# Substitutions in an antibody against Protein yippee-like

The target was Protein yippee-like, from Dinophyceae: MGRFFQRFYNDDEPVYCCAACGAHVAQYKDLLSTNFRGRTGNALLFNQVINVTAGPLEDSVMTTGLHTIRCLFCVVCEERVGWKYEVAFEEDQKYKEGRFILEEELLSSTVQGMN

Starting antibody Fv, with heavy (HC) and light (LC) chains each numbered sequentially: VH: QVQLQQSGADLVRPGASVKLSCTASGFDITYTAMHWVKQRPEQGLEWIGRINVALGIKKYAPKFQDKATLTADTSSNTAYLQLSSLTSEDTAVYYCGRYINWDSWGQGTTLTVSS VL: DIVMTQSQKLMSTSVGDRVSITCKASQIIGNWLAWYQQKPGQSPKPLIYLATIRNTGVPDRFTGSGSGTDFTLTINNVQSDDLADYFCLQMSTPQSTFGAGTKLELK

Folding the sequences together gives this model.
Amino acid sequence: MGRFFQRFYNDDEPVYCCAACGAHVAQYKDLLSTNFRGRTGNALLFNQVINVTAGPLEDSVMTTGLHTIRCLFCVVCEERVGWKYEVAFEEDQKYKEGRFILEEELLSSTVQGMN
Amino acid sequence: QVQLQQSGADLVRPGASVKLSCTASGFDITYTAMHWVKQRPEQGLEWIGRINVALGIKKYAPKFQDKATLTADTSSNTAYLQLSSLTSEDTAVYYCGRYINWDSWGQGTTLTVSS
Amino acid sequence: DIVMTQSQKLMSTSVGDRVSITCKASQIIGNWLAWYQQKPGQSPKPLIYLATIRNTGVPDRFTGSGSGTDFTLTINNVQSDDLADYFCLQMSTPQSTFGAGTKLELK
Repeated sequence: MGRFFQRFYNDDEPVYCCAACGAHVAQYKDLLSTNFRGRTGNALLFNQVINVTAGPLEDSVMTTGLHTIRCLFCVVCEERVGWKYEVAFEEDQKYKEGRFILEEELLSSTVQGMN
Repeated sequence: QVQLQQSGADLVRPGASVKLSCTASGFDITYTAMHWVKQRPEQGLEWIGRINVALGIKKYAPKFQDKATLTADTSSNTAYLQLSSLTSEDTAVYYCGRYINWDSWGQGTTLTVSS
Repeated sequence: DIVMTQSQKLMSTSVGDRVSITCKASQIIGNWLAWYQQKPGQSPKPLIYLATIRNTGVPDRFTGSGSGTDFTLTINNVQSDDLADYFCLQMSTPQSTFGAGTKLELK
């Protein structure tokens, strides 16, 4: 793999970027919740992300129970930016399945506009 | 505290191979790409390549494609640079580092290739 | 390969001066540029990343500017401790490349 595969969101929308390299990874519109915690502190739950590669499956015991996840890596710089929930074993946690966590400390954001 | 501890200085004969090590503490090497850099006396820095253990990705600069081999051992949290068919041109200081925060460069390993 | 050119190999200065070190990329790299300081016998120390953002602990007298292909590291009020080699690094592509370096010394 010697080439980057980058996609870009529209310029006129707020976006989250990889803090290390600036690649677009999520839109503000796809943000589902700010009430999450990651390994670096606050984390953000998204319905969709781009420009990431998923790593191998791993089990994770969280305060909300057992999950199976994959770490997510920026396709440009290969830094870990979060994880994808593959399986949530507790019934009240299944809304997470197929959704993405990005860790706030590993992101930067573009803010388009004024109020 | 993030630290990278590199193996000690080495003196080797032309034609031999050497394996330099870089042990990380304060972070998991499976969360990032680990990079290697060469610096010859009175010369600039040359990027050798990187390894992302979690994704199984290795990239090399063209001039190091047939000279360098990058590996890692996740159980010891250690990255390795192997250099083959050593010549006097391989006499240099070799540094390891992570991408997202380059203030975690290793202290460098001095390699001297002499007959 | 993206070639990073630092046209000034050696710059002489005095304590208290303002110095500007330049770096030019052979193609557009956006703001994916870092600056490093290296003193003899030491590993490189990061100063600036994303072209303009100072790393933790770097004094305010170091400023980075530029985008695209033309970049500048400015050192205001040069101190004797700032005498070192300075390198730029592009991080826009999977194959990172360094500039050849600029040595800053006293007159």

Nothing here was measured; every structure and outcome was a computed prediction.

## Candidate 1

Phenylalanine went in place of HC Arg98, arginine in place of HC Tyr99 and serine in place of LC Thr93. Tyr99 had rested against target Ala20, Cys77 and Glu79, Arg98 had grazed Glu79, and Thr93 had no stable contact.

The substitutions seemed to diminish predicted affinity greatly and were dropped. No reliable binding pose emerged to explain why.

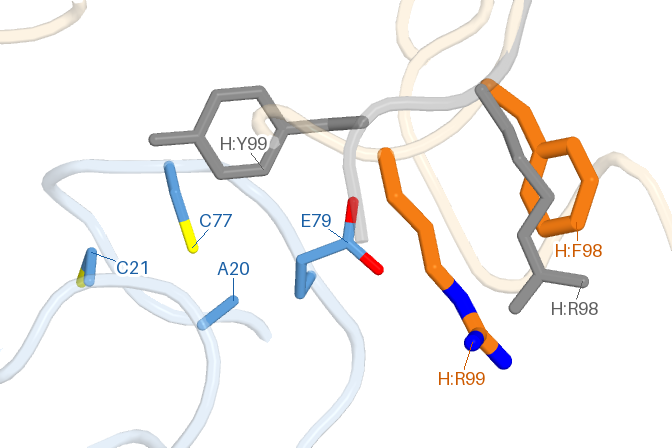
Arginine in place of HC Tyr99 and phenylalanine in place of HC Arg98 (old side chains gray, new orange), with target Ala20, Cys77 and Glu79 (blue). Dashes in these pictures mark polar contacts in a single prediction; the description keeps to bonds found in a majority of the models.

## Candidate 2

This candidate had histidine in place of HC Tyr31 and tyrosine in place of both HC Ala33 and LC Ser92. Tyr31 had packed against target Arg39 and Arg80, hydrogen-bonding to both. Ala33 had brushed target Cys77, Glu78 and Glu79; Ser92 had no steady partner.

In this model, the antibody appeared much worse at binding, so the start was retained. The pose was uncertain, but tyrosine may have been too bulky for HC position 33.

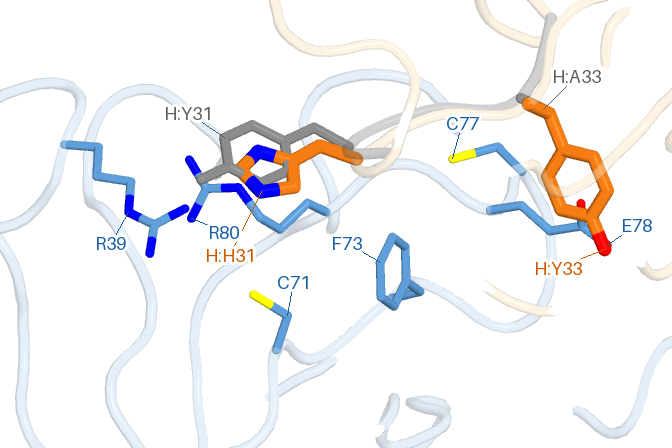
Histidine in place of HC Tyr31 and tyrosine in place of HC Ala33, overlaid on the earlier pose with target Arg39, Glu78 and Arg80.

## Candidate 3

The only substitution was aspartate in place of HC Tyr31, the neighbor of target Arg39 and Arg80.

Here is what it did: it lowered predicted affinity sharply, and it was not kept. An acid beside two arginines looked complementary, yet no dependable pose formed. Perhaps this design relied on the ring's packing.

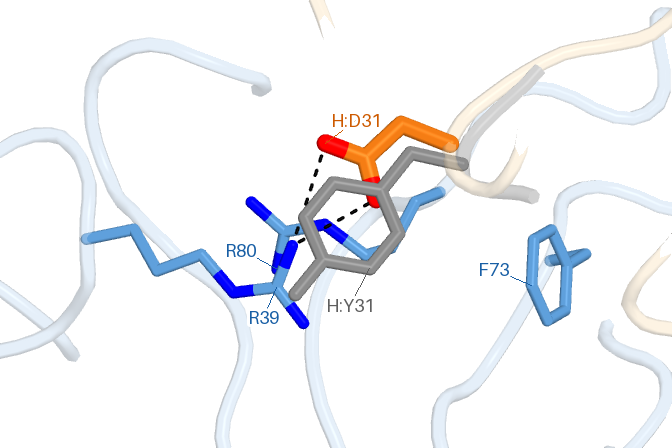
Aspartate in place of HC Tyr31, with target Arg39 and Arg80.

## Candidate 4

Serine went in place of HC Tyr31, isoleucine in place of LC Leu50 and lysine in place of LC Thr93. Only Tyr31 had engaged the target steadily.

With these engineered in, the target was predicted to find a far looser partner, and the start stood. The pose was unresolved, though losing the tyrosine was again a plausible cause.

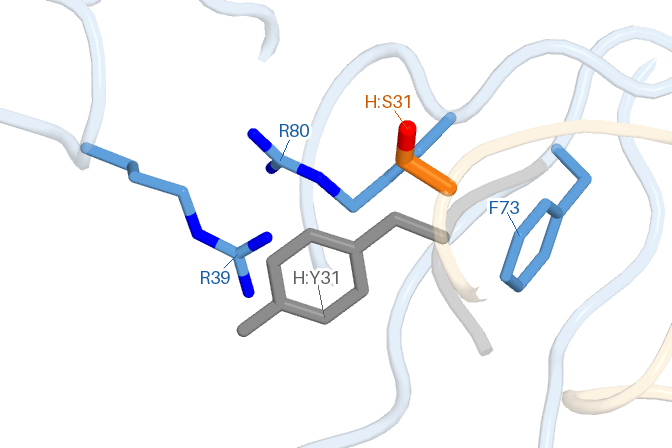
Serine in place of HC Tyr31, with target Arg39 and Arg80.

## Candidate 5

This candidate had leucine in place of HC Lys59, asparagine in place of LC Trp32 and glycine in place of LC Thr93. Trp32 had lain against target Gln6 and Cys21; the others lacked lasting contacts.

As for modelled binding, it was much looser than for the best design so far. Removing the broad indole surface may have hurt, but no trustworthy pose showed this.

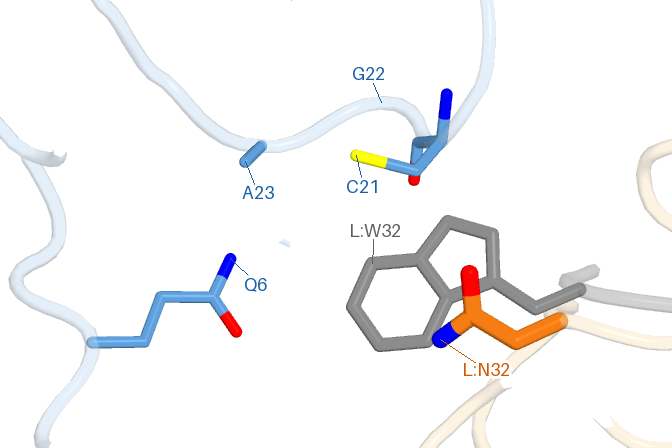
Asparagine in place of LC Trp32, with target Gln6 and Cys21.

## Candidate 6

Methionine went in place of HC Arg50, threonine in place of HC Leu55 and arginine in place of LC Met91. Arg50 had formed a salt bridge with target Glu78, Leu55 had covered target Thr53 and Phe73, and Met91 had no regular partner.

Together they seemed to cut predicted affinity severely and were discarded. The pose was indeterminate; giving up both a charge pair and hydrophobic packing was probably costly.

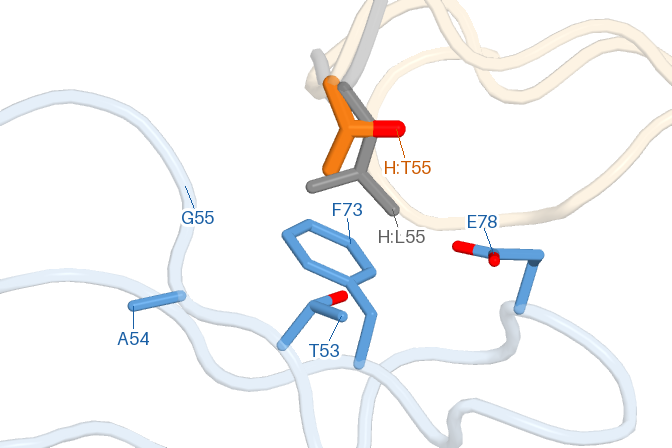
Threonine in place of HC Leu55, with target Thr53 and Phe73.

## Candidate 7

Tryptophan went in place of HC Tyr31, proline in place of HC Asn52 and asparagine in place of LC Thr93. Tyr31 had met the target's two arginines, Asn52 had hydrogen-bonded to its Glu78 backbone, and Thr93 had held nothing steadily.

In this model, the antibody appeared far worse at binding, and the start remained. Proline could not donate asparagine's hydrogen bond, but without a credible pose the cause stayed open.

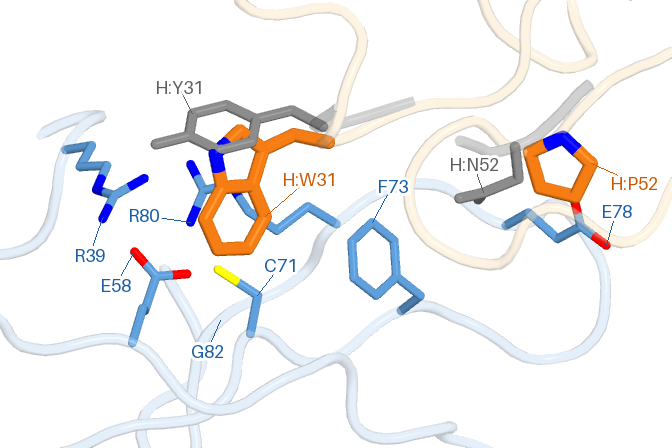
Tryptophan in place of HC Tyr31 and proline in place of HC Asn52, overlaid on the earlier pose with target Arg39, Glu78 and Arg80.

## Candidate 8

Proline went in place of HC Asn101, a CDR-H3 residue without consistent target contact.

Here is what proline did: it lowered predicted affinity, and it was dropped. It skimmed target Ala20 and LC Pro94 reached target Arg3, but HC Tyr99 lost its packing against target Cys77 and Glu79. Proline's constrained backbone may have reshaped the loop.

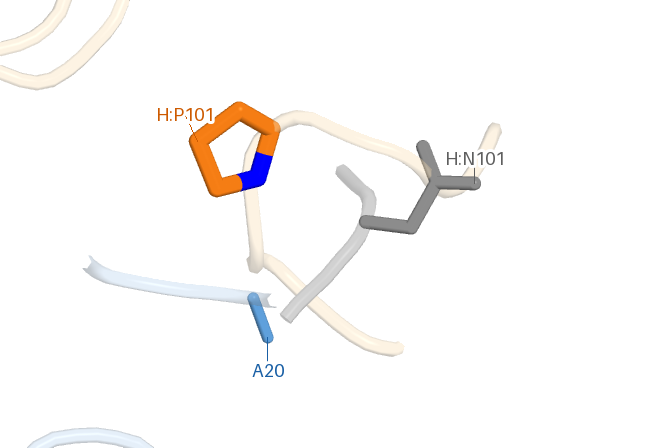
Proline in place of HC Asn101, with target Ala20 and the old binder overlaid on the new pose.

## Candidate 9

Serine went in place of HC Lys59, alanine in place of HC Arg98 and valine in place of HC Tyr99. Only Tyr99 had made substantial contact, with target Ala20, Cys77 and Glu79.

So engineered, the antibody was expected to be a much looser partner and was set aside. No clear pose emerged; valine may have been too short to replace the ring.

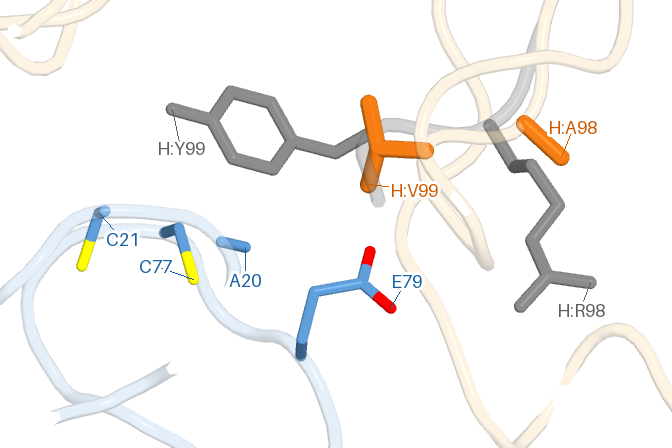
Valine in place of HC Tyr99 and alanine in place of HC Arg98, overlaid on the earlier pose with target Ala20, Cys77 and Glu79.

## Candidate 10

Arginine alone went in place of HC Tyr99, which had leaned on target Ala20, Cys77 and Glu79.

As for predicted binding, it was tighter, making this the best design so far. HC Arg99 formed a salt bridge with target Glu79, and the HC Ala33 backbone hydrogen-bonded to the same residue. HC Lys59 paired with target Glu78, and HC Asn52 met target Phe73. A positive charge probably suited this acidic patch better than a ring. Candidate 1 had included the same arginine, so its accompanying substitutions, perhaps the loss of HC Arg98, likely caused that setback.

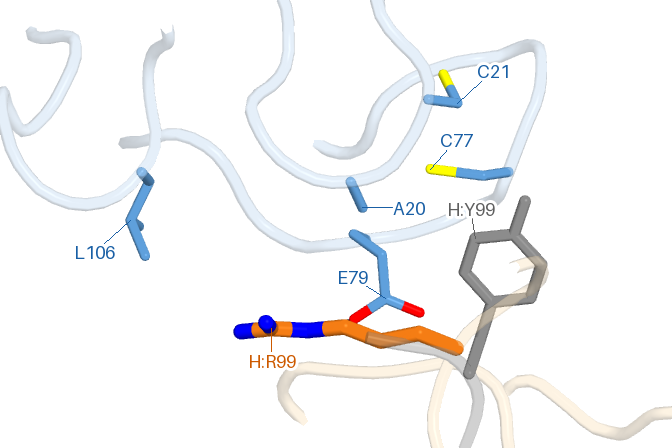
Arginine in place of HC Tyr99, with target Ala20, Cys77 and Glu79.

## Candidate 11

Candidate 10 received tryptophan in place of HC Tyr31, valine in place of HC Ala33 and histidine in place of HC Arg99. Tyr31 had contacted target Arg39 and Arg80, while the other two had held target Glu79.

The trio seemed to diminish computed affinity greatly and was rejected. The pose was unreliable, but histidine, being shorter and mostly neutral, was unlikely to preserve the salt bridge.

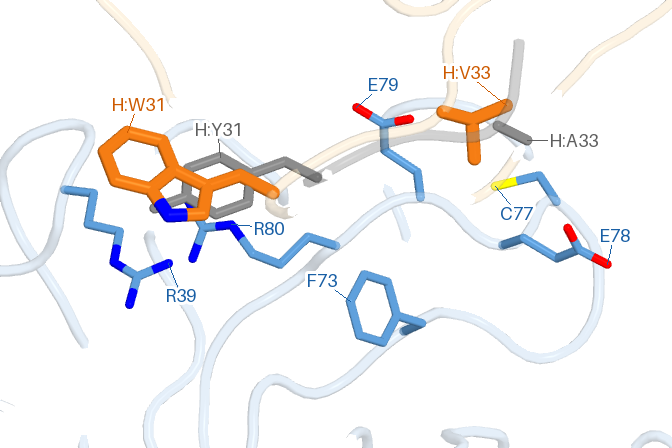
Tryptophan in place of HC Tyr31 and valine in place of HC Ala33, with target Arg39, Glu79 and Arg80.

## Candidate 12

Lysine went in place of HC Arg50, phenylalanine in place of HC Asn101 and arginine in place of LC Ser92. Arg50 had packed and paired with target Glu78; the others had grazed target Ala20 and Arg3, respectively.

In this model, binding appeared much worse, so candidate 10 stayed. Lysine kept the salt bridge and phenylalanine met target Cys21, but the antibody shifted, losing the contacts recently gained by HC Ala33, Asn52 and Lys59. Conserving that charge apparently did not suffice to hold the pose.

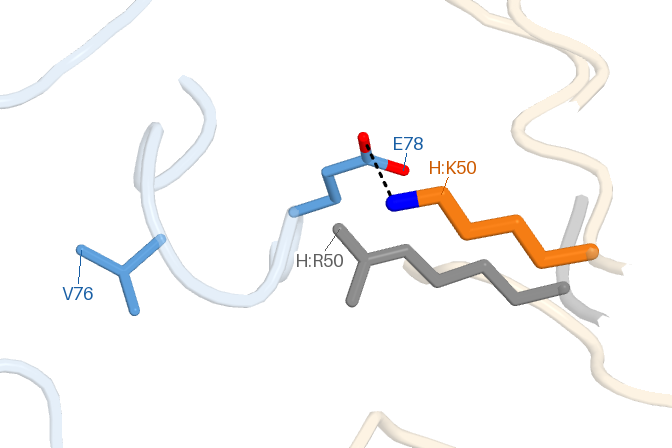
Lysine in place of HC Arg50, with target Val76 and Glu78.

## Candidate 13

Aspartate went in place of HC Tyr31, arginine in place of LC Trp32 and proline in place of LC Gln95. Tyr31 had engaged target Arg39 and Arg80, Trp32 had touched target Cys21, and Gln95 had no stable contact.

Here is what they did: they raised predicted affinity greatly, and all three were carried forward. HC Asp31 formed salt bridges with both arginines and kept the backbone hydrogen bond to Arg80. LC Arg32 hydrogen-bonded to the backbone of target Cys21 and Gly22, while LC Pro95 found no steady partner. Target Phe4 gained contact with HC Lys59 and lost it with LC Pro94.

Aspartate alone had fared badly in candidate 3, so any benefit probably depended on HC Arg99 or the new LC residues.

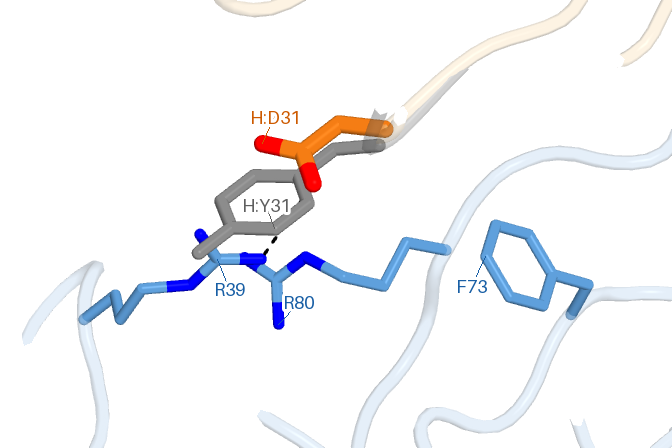
Aspartate in place of HC Tyr31, with target Arg39 and Arg80.

## Candidate 14

Tyrosine went in place of HC Asp31, isoleucine in place of HC Arg99 and methionine in place of LC Arg32. The HC pair had formed salt bridges with target Arg39, Arg80 and Glu79; Arg32 had bonded to the target backbone.

With these built in, the target was predicted to find a far looser partner than candidate 13. Tyrosine regained its old contacts, but isoleucine made none consistently and methionine merely rested on target Cys21. Packing apparently could not replace the lost polar bonds.

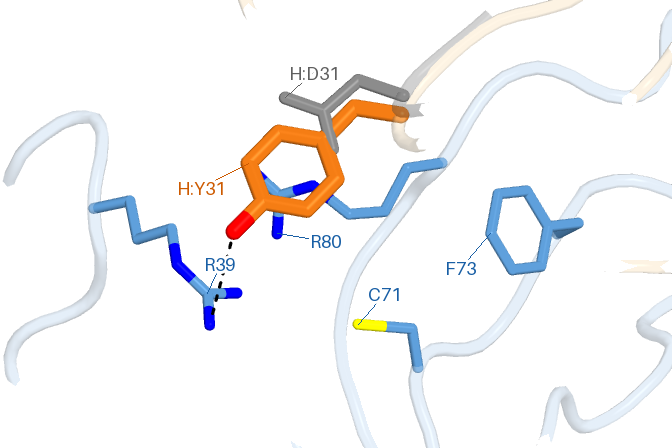
Tyrosine in place of HC Asp31, with target Arg39 and Arg80.

## Candidate 15

Phenylalanine went in place of HC Leu55, glycine in place of HC Ile57 and aspartate in place of LC framework residue Tyr49. Leu55 had covered target Thr53 and Phe73. Ile57 had brushed target Glu78, and Tyr49 target Ala19 and Ala20.

As for computed binding, it was far looser than for the best design so far. Phenylalanine kept leucine's contacts and added Glu78, and contacts appeared with target Ala20 and Gln6. However, HC Arg50 released target Val76 and Cys77, and HC Asn52 stopped packing against Glu78. Those losses may have outweighed the gains.

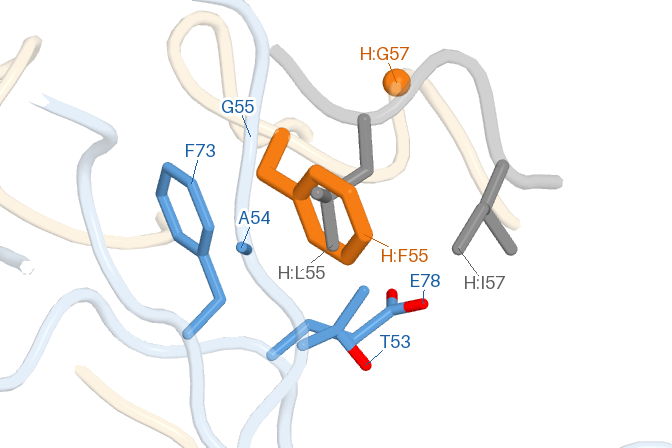
Phenylalanine in place of HC Leu55 and glycine in place of HC Ile57, with target Thr53, Phe73 and Glu78.

## Candidate 16

Glutamine went in place of HC Asn52, lysine in place of HC Asn101 and tyrosine in place of LC Leu50. On the target, these had respectively bonded to the Glu78 backbone, skimmed Ala20 and packed against Cys21.

The substitutions seemed to diminish predicted affinity and were dropped. Glutamine kept the backbone bond, and tyrosine bonded to the backbone of target Ala19 and Ala20. Yet HC Arg50 again released target Val76 and Cys77, and HC Lys59 lost its salt bridge, which probably mattered more.

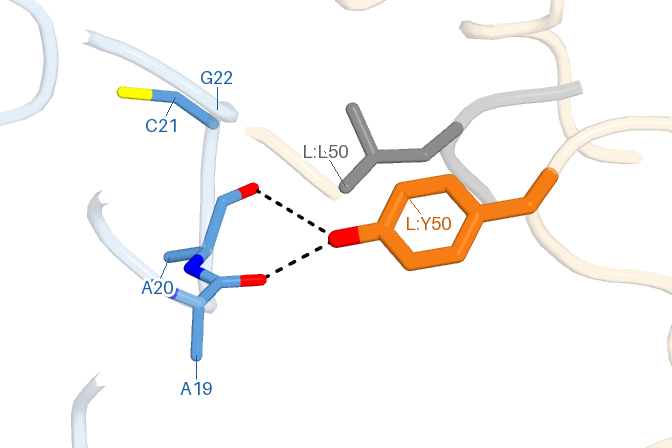
Tyrosine in place of LC Leu50, with target Ala19, Ala20 and Cys21.

## What the predictions favored

Candidate 13 was best overall, with a confidently modelled interface and far better predicted binding than the start: VH: QVQLQQSGADLVRPGASVKLSCTASGFDITDTAMHWVKQRPEQGLEWIGRINVALGIKKYAPKFQDKATLTADTSSNTAYLQLSSLTSEDTAVYYCGRRINWDSWGQGTTLTVSS VL: DIVMTQSQKLMSTSVGDRVSITCKASQIIGNRLAWYQQKPGQSPKPLIYLATIRNTGVPDRFTGSGSGTDFTLTINNVQSDDLADYFCLQMSTPPSTFGAGTKLELK

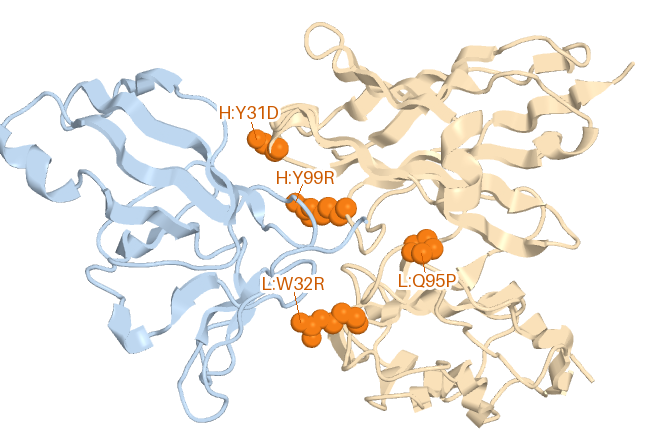
The final complex, with the target pale blue, the binder pale orange and side chains differing from the start as orange spheres.

This design carried HC Asp31, HC Arg99, LC Arg32 and LC Pro95. The predictions favored matching the charges of the target's loops: arginine at HC 99 for Glu79, the only gain isolated by a single substitution; HC Arg50 and Lys59 for Glu78; and, in this setting, aspartate at HC 31 for Arg39 and Arg80.

Hydrogen bonds came from HC Thr32, Ala33 and Asn52 to the target's acidic pair, and from LC Arg32 to its Cys21 and Gly22 backbone. Aliphatic side chains supplied packing: HC Ala54 and Leu55 on target Phe73, HC Ile100 on Cys77, and LC Leu50 on Cys21.

The predictions disfavored proline at HC 101 and aspartate at HC 31 on its own. Combinations that enlarged HC Ala33, replaced HC Arg98 or Arg99, or disturbed HC Arg50 also fared poorly, even when they added contacts elsewhere.